# Editing a minibinder against a Clostridium RiboL-PSP-HEPN domain

The surface covered by the binder was mostly helical, with leucines, isoleucines and a tryptophan set among polar side chains, and a serine-containing loop along one side. It belongs to a RiboL-PSP-HEPN domain-containing protein from Clostridium. All structures and binding effects described here were computed, and none was measured.

Target sequence: MNKLQEIMEWYKLTIESQRVTLKILNFAPEVVPLDSSLAEYTLSQAKRILLKAENELNDLTVLSLVSVFEQSLLDHLKDLSKEAIEKEEKTLSKSVLKYALKNSDRWHFRDVLDIFKSVLNTELVGSVKQVYDYRNWVAHGKKETTSITKIDPELAYNRLNEFLGRLGK

Starting binder, 64 residues: MARILADFAVEQALYIAEARSALDSGNNPKAASTVERQREFTTEVLEGLERGDPSVVSRWRRRR

In silico complex, binder last:
Amino acid sequence: MNKLQEIMEWYKLTIESQRVTLKILNFAPEVVPLDSSLAEYTLSQAKRILLKAENELNDLTVLSLVSVFEQSLLDHLKDLSKEAIEKEEKTLSKSVLKYALKNSDRWHFRDVLDIFKSVLNTELVGSVKQVYDYRNWVAHGKKETTSITKIDPELAYNRLNEFLGRLGK
Amino acid sequence: MARILADFAVEQALYIAEARSALDSGNNPKAASTVERQREFTTEVLEGLERGDPSVVSRWRRRR
């Protein structure tokens, strides 16, 4: 199972546990054991905590998906760069490749995605850029006033997984 | 089962709130580590359920 699938399984388990617990609180609160963590709260407080958590979980899942995707893609590029350096016979070209690899910690991820336009279609690259832009908006506290296309976890997963799948990951 | 479900949901909600708070304060490393711990918690609970361990959440909380 790939790392993106592991995140989606975690998300699905967590979101379903939240939803089932909310149903119990709405329809059969008496079945909640008094020694559970829910006993610390009034019924209204417990519902509010779980509803807020459900709303926030989607964004945290997208953050996790993008983080794993970024690392996977950068690792792939570093491996490709090392292979190209080993096979390169021209001294100047080898030095240029070594310089790029040495500076990989300064690569901007949107620029990294553009590298793959040479092997992937522009629409797929653009769709992944939308996921990345949404993640940045969430990570910066949603402070910008720009129109951001909302990305839920399933949409993020499908786009990121397709991208990696086309690269043989 | 009802106790483990309730404990799991509350602990997940607490991690989610902690991660949101870290993002709001600009502490992205803390948000990332909080989500990492949250995923580890999920794995521990699944393994505990496979072992038939009804106190897995309580033990996780004591090991923090």

The binder's first helix ran from the target's P33–L38 stretch, past S17 and T21, to L60 and L63. Its second helix met target W10, and its third reached target S37. Each variant was built on the current lead, initially the starting design, and compared with it.

## I16→L

The edit I16→L, in the binder's first helix, lowered predicted affinity. Isoleucine had rested against target A53, E56, L57 and L60. The leucine variant could not be placed reliably, so its contacts offered no explanation.

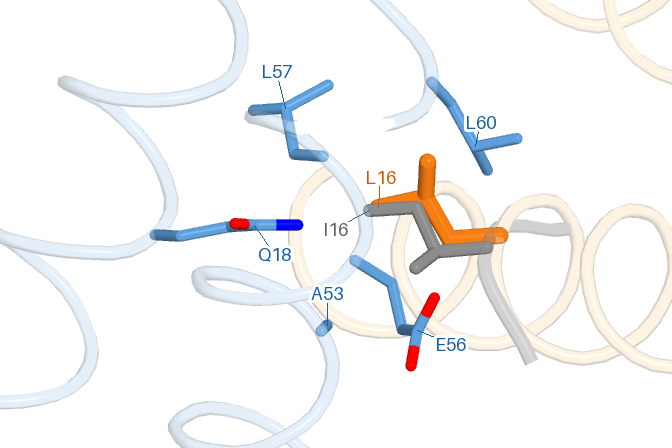
I16→L beside target A53, E56, L57 and L60, with the old side chain gray, the new one orange and target residues blue. Throughout, dashed lines are the polar contacts of just the one model drawn; the text goes by what most predictions agree on, which may be fewer bonds.

## A6→V

With A6→V, also in the first helix, the variant ranked higher and became the current lead. Both side chains touched target L38, but valine's additional methyl groups probably filled the space beside that leucine more completely.

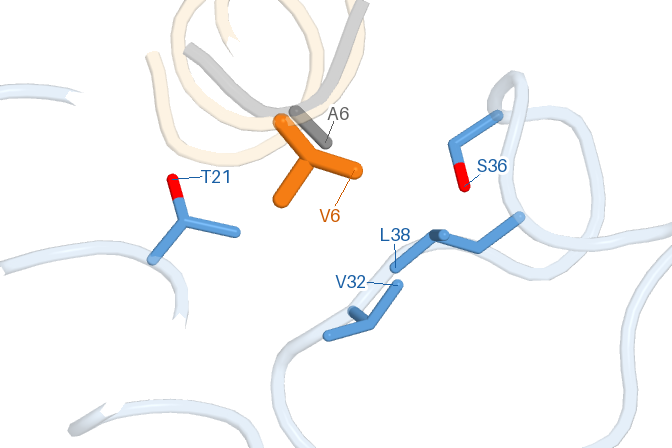
A6→V near target T21, V32, S36 and L38.

## V35→L

In the second helix, V35→L was predicted to weaken binding. Valine had only grazed target W10 and S64, whereas leucine reached L60. Although the first helix gained some contacts, binder V10 lost target L38 and binder I16 lost target E56, suggesting that the longer side chain shifted the fit.

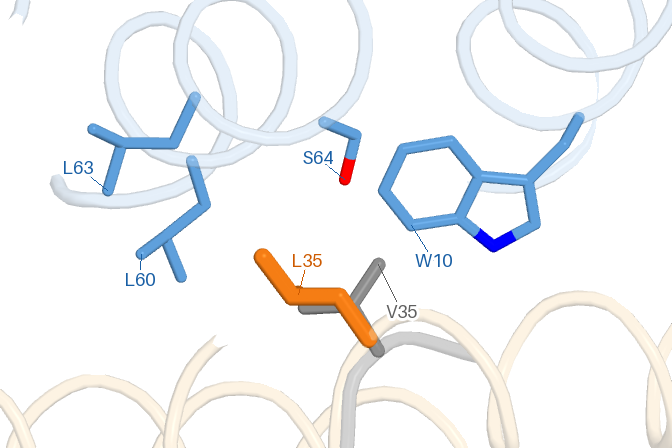
V35→L among target W10, L60, L63 and S64.

## I16→L with V6 present

Repeated on the current lead, I16→L again ranked lower. This time leucine was modelled against the same partners as isoleucine: target A53, E56, L57 and L60. The two are isomers, so the patch may prefer isoleucine's branching close to the backbone.

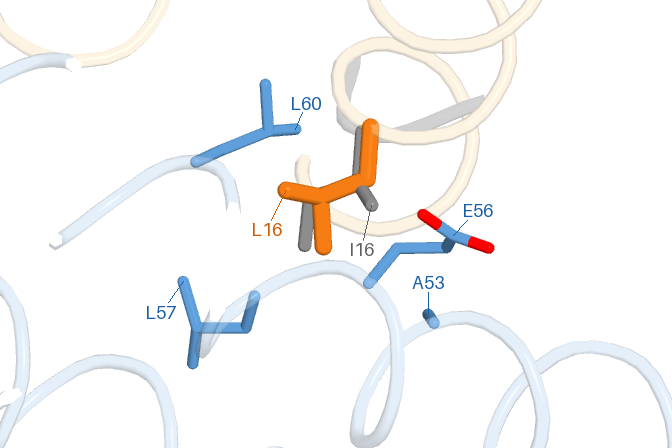
I16→L against target A53, E56, L57 and L60.

## Q12→L

Predicted affinity fell sharply with Q12→L. The first-helix glutamine had lain against target T14, and its replacement left no dependable model of the complex. Leucine cannot form side-chain hydrogen bonds, which may have suited it poorly to this polar neighbourhood.

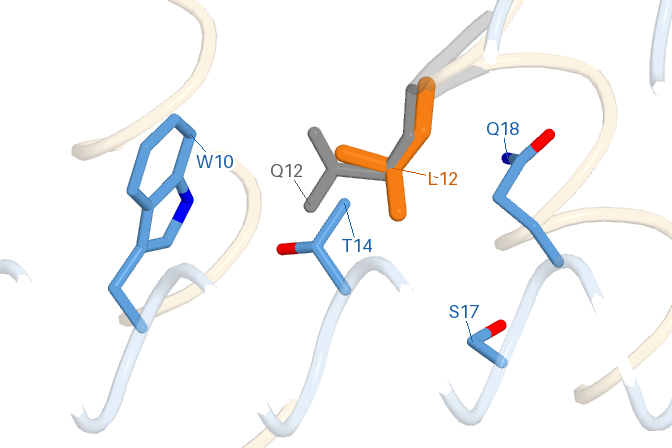
Q12→L near target W10, T14, S17 and Q18.

## L5→Y and D7→P

Together, L5→Y and D7→P made a much poorer predicted binder. In the first helix, L5 had covered target S17 and V20, while D7 hydrogen-bonded to target S37 and its backbone. No reliable pose emerged. Tyrosine adds bulk and proline disrupts helices, so either could have been responsible.

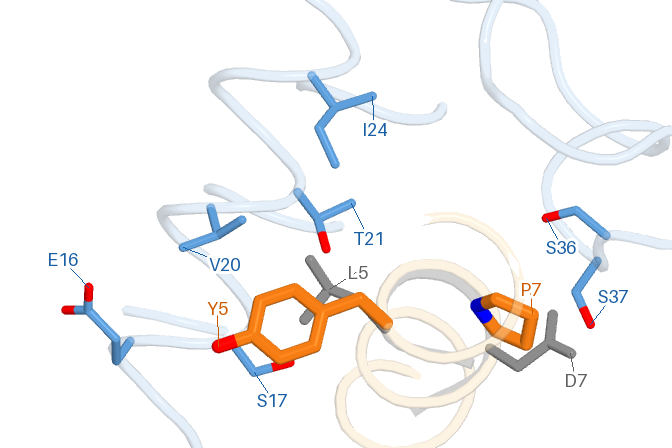
L5→Y and D7→P near target S17, V20, T21, S36 and S37.

## D7→A

On its own, D7→A was predicted to destabilize the complex. Alanine gave up aspartate's hydrogen bonds to target S37 and found no lasting partner. Binder V10 and R61 also lost S37, while binder V6 gained target T21. The aspartate therefore appeared to help secure the target loop.

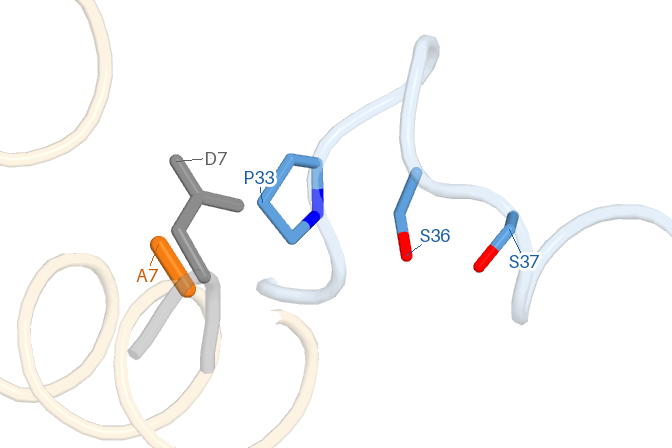
D7→A beside target P33, S36 and S37.

## V6→I and Q38→R

The variant combining V6→I and Q38→R ranked far lower. Binder V6 had touched target L38, and Q38, in the second helix, had touched target W10. Both replacements were larger and may have crowded the interface, but the pose was too uncertain to show this.

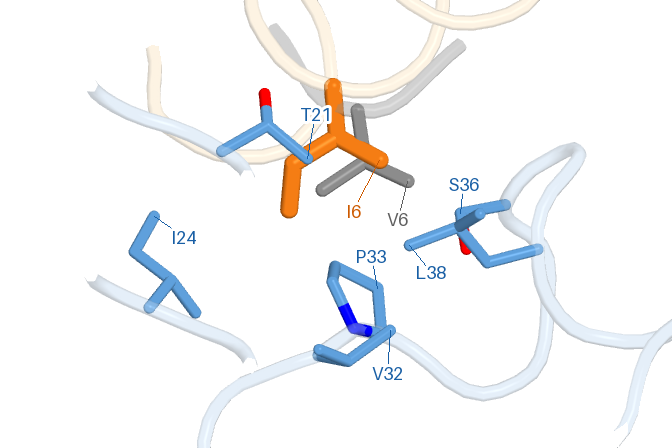
V6→I near target T21, I24, P33 and L38.

## A9→V

The first-helix edit A9→V reduced predicted affinity. Alanine had touched target T21 and formed a backbone hydrogen bond with Q18. Valine lost that bond while contacting target S17, Q18, T21 and L50. Binder L5 and F8 also lost target V20 and L13, respectively, as though the added bulk had nudged the helix away.

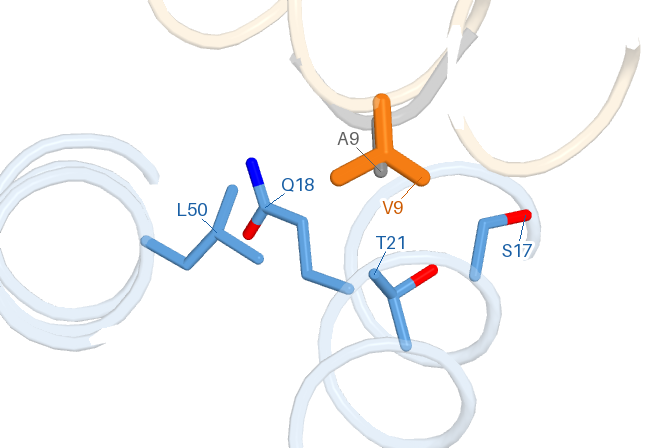
A9→V among target S17, Q18, T21 and L50.

## D7→Q and V35→M

Pairing D7→Q with V35→M gave a poorer predicted binder. Glutamine lost the hydrogen bonds to target S37 and merely brushed D35. Methionine reached target W10 and L60 more fully than valine had. The result agreed with earlier single edits at both positions, though the two effects could not be separated.

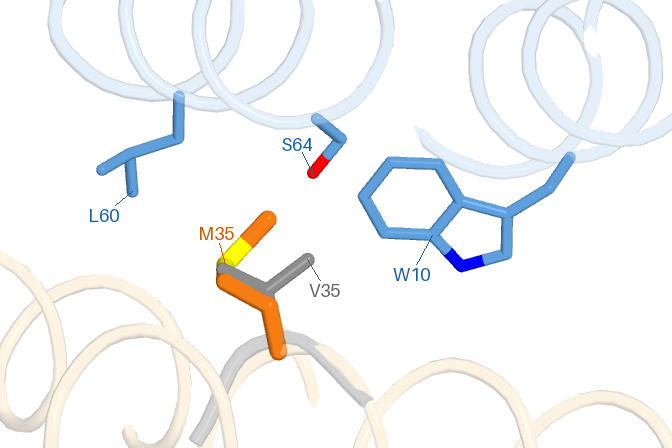
V35→M near target W10, L60 and S64.

## Q38→I

The Q38→I variant ranked lower. Isoleucine kept glutamine's contact with target W10, but neighbouring binder R39 lost that ring, even as the first helix gained contacts. A rigid, branched side chain may have interfered with how the second helix settled around the tryptophan.

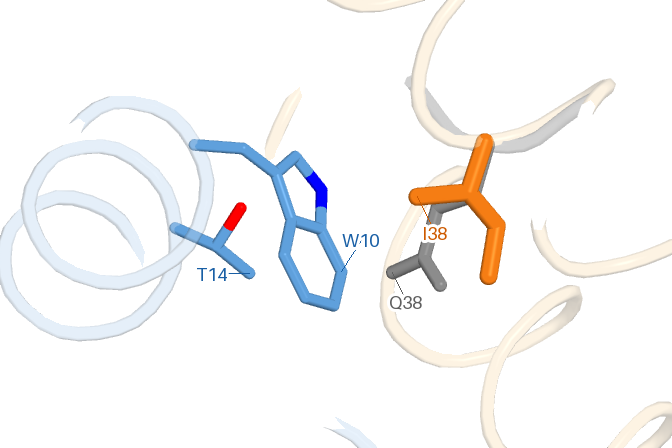
Q38→I beside target W10 and T14.

## R39→I and R61→E

The combination of R39→I and R61→E was predicted to weaken binding greatly and gave no trustworthy pose. Binder R39 had lain along target I7 and W10, and R61, in the third helix, had hydrogen-bonded to target S37. Removing positive charge near the target's acidic residues may have hurt at either site.

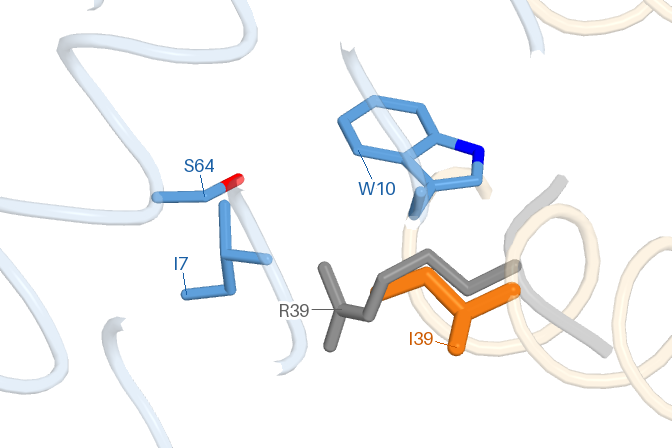
R39→I near target I7, W10 and S64.

## R39→W

Made alone, R39→W also ranked far lower. Arginine's flexible chain had fitted against target I7 and W10, whereas the tryptophan variant could not be positioned with confidence. A broad, uncharged ring was plausibly a poor substitute for that slender, charged side chain.

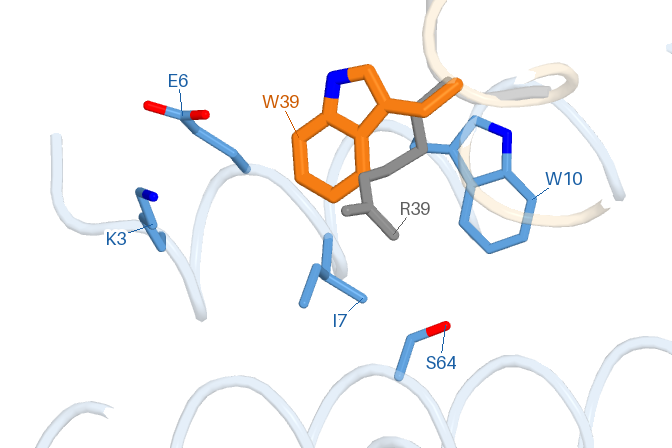
R39→W among target K3, E6, I7, W10 and S64.

## D7→S and R20→N

Predicted affinity was essentially unchanged by D7→S with R20→N. Serine lost the bonds to target S37, while asparagine, later in the first helix, replaced arginine's salt bridge to target E56 with a hydrogen bond. Binder V6 gained target T21 and I24. Gains may have offset losses, and the current lead was retained.

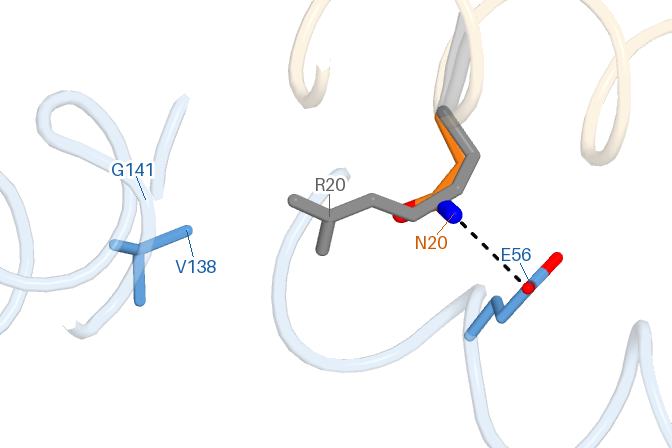
R20→N near target E56, V138 and G141.

## D7→T and R61→Y

Introducing D7→T and R61→Y was predicted to destabilize the complex severely. Both original side chains had hydrogen-bonded to target S37. Replacing them together may have released that loop, although no reliable pose was available to support the idea.

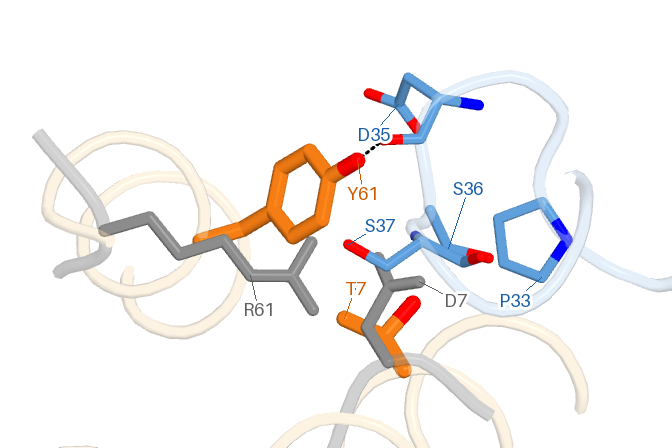
D7→T and R61→Y near target P33, D35, S36 and S37.

## A2→L and R20→Q

A2→L with R20→Q was predicted to strengthen binding, and both edits entered the current lead. Near the binder's N-terminus, alanine had scarcely reached target V31, whereas leucine contacted both V31 and P33. Glutamine stayed against target E56 without the salt bridge. Binder A9 gained target S17, and binder V35 gained target W10. The added nonpolar contact was a plausible benefit, but neither edit was tested alone.

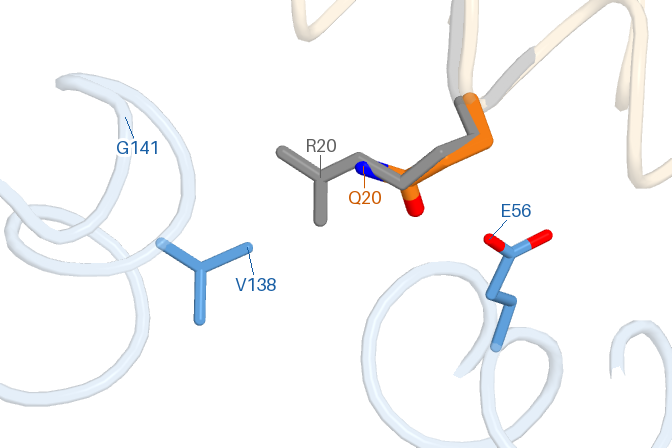
R20→Q near target E56, V138 and G141.

## L5→H and R39→Y

The variant carrying L5→H and R39→Y was a far poorer predicted binder. Histidine kept leucine's contacts with target S17 and V20, adding hydrogen bonds to the S17 backbone and T21. Tyrosine kept target W10 and hydrogen-bonded to E6, but lost I7; binder V35 also lost W10. The new bonds may not have repaid the loss of leucine's nonpolar surface or arginine's charge.

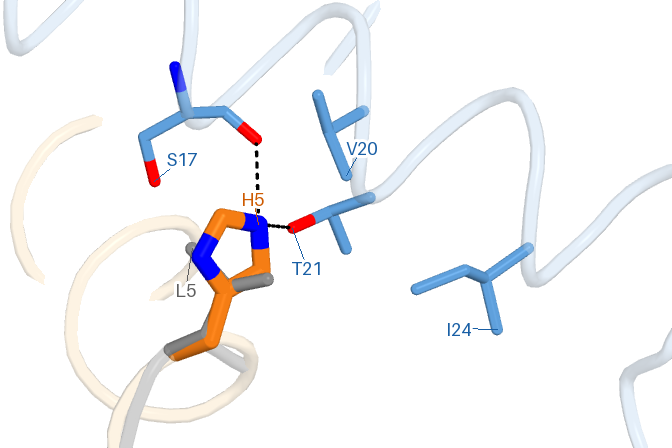
L5→H beside target S17, V20, T21 and I24.

## Q38→A

Predicted affinity rose with Q38→A, which was carried into the current lead. Alanine still touched target W10, and binder Q12 gained a hydrogen bond to it. Binder T42 lost its contacts with W10, and binder V35 lost target L60. Given the isoleucine result, a small side chain may have given the tryptophan room to settle.

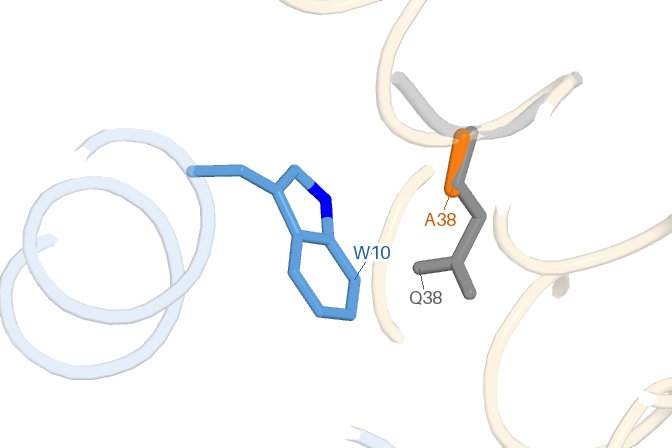
Q38→A beside target W10.

## L5→F and A13→P

With L5→F and A13→P, the variant ranked much lower and had no dependable pose. Binder L5 had covered target S17 and V20, while A13 lightly touched target Q18, I49, L50 and A53. Proline could have distorted the middle of the first helix, although phenylalanine's bulk may also have contributed.

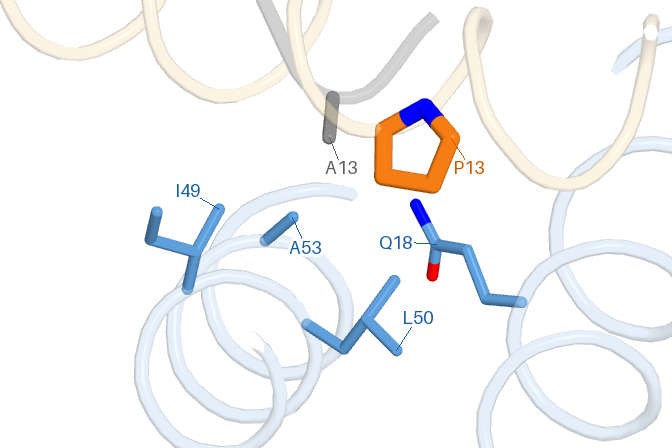
A13→P near target Q18, I49, L50 and A53.

## The final design

The best design combined A2→L, A6→V, R20→Q and Q38→A. It ranked far higher than the start, and its interface was predicted with confidence.

Final sequence: MLRILVDFAVEQALYIAEAQSALDSGNNPKAASTVERAREFTTEVLEGLERGDPSVVSRWRRRR

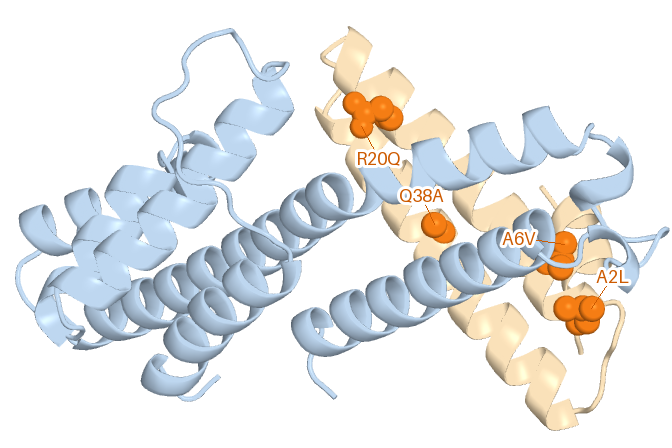
The final complex, with the target pale blue, the binder pale orange and side chains that differ from the start as orange spheres.

## What the target favors

The predictions favored a first helix with closely fitted nonpolar side chains: binder V6 against target T21 and L38, A9 against target S17 and Q18, and I16 against target A53, E56, L57 and L60. Binder L2 extended this surface to target V31 and P33, though it arrived together with Q20, which showed the salt bridge to target E56 to be dispensable. Binder L5 was best retained over target S17 and V20, although its replacements were all tested in pairs.

At the target loop, the predictions favored keeping binder D7 and R61 hydrogen-bonded to S37, with R61 also forming a salt bridge to target E40. Around target W10, they favored polar Q12, compact V35, small A38 and a long, positive R39, which reached target E6 in the final model.

The predictions argued against extra bulk at binder positions 9 and 35, leucine at 12 or 16, isoleucine at 38, aromatic rings at 39 and, less directly, proline within the first helix. Additional contacts often accompanied a lower rank, so fit appeared to matter more than reach.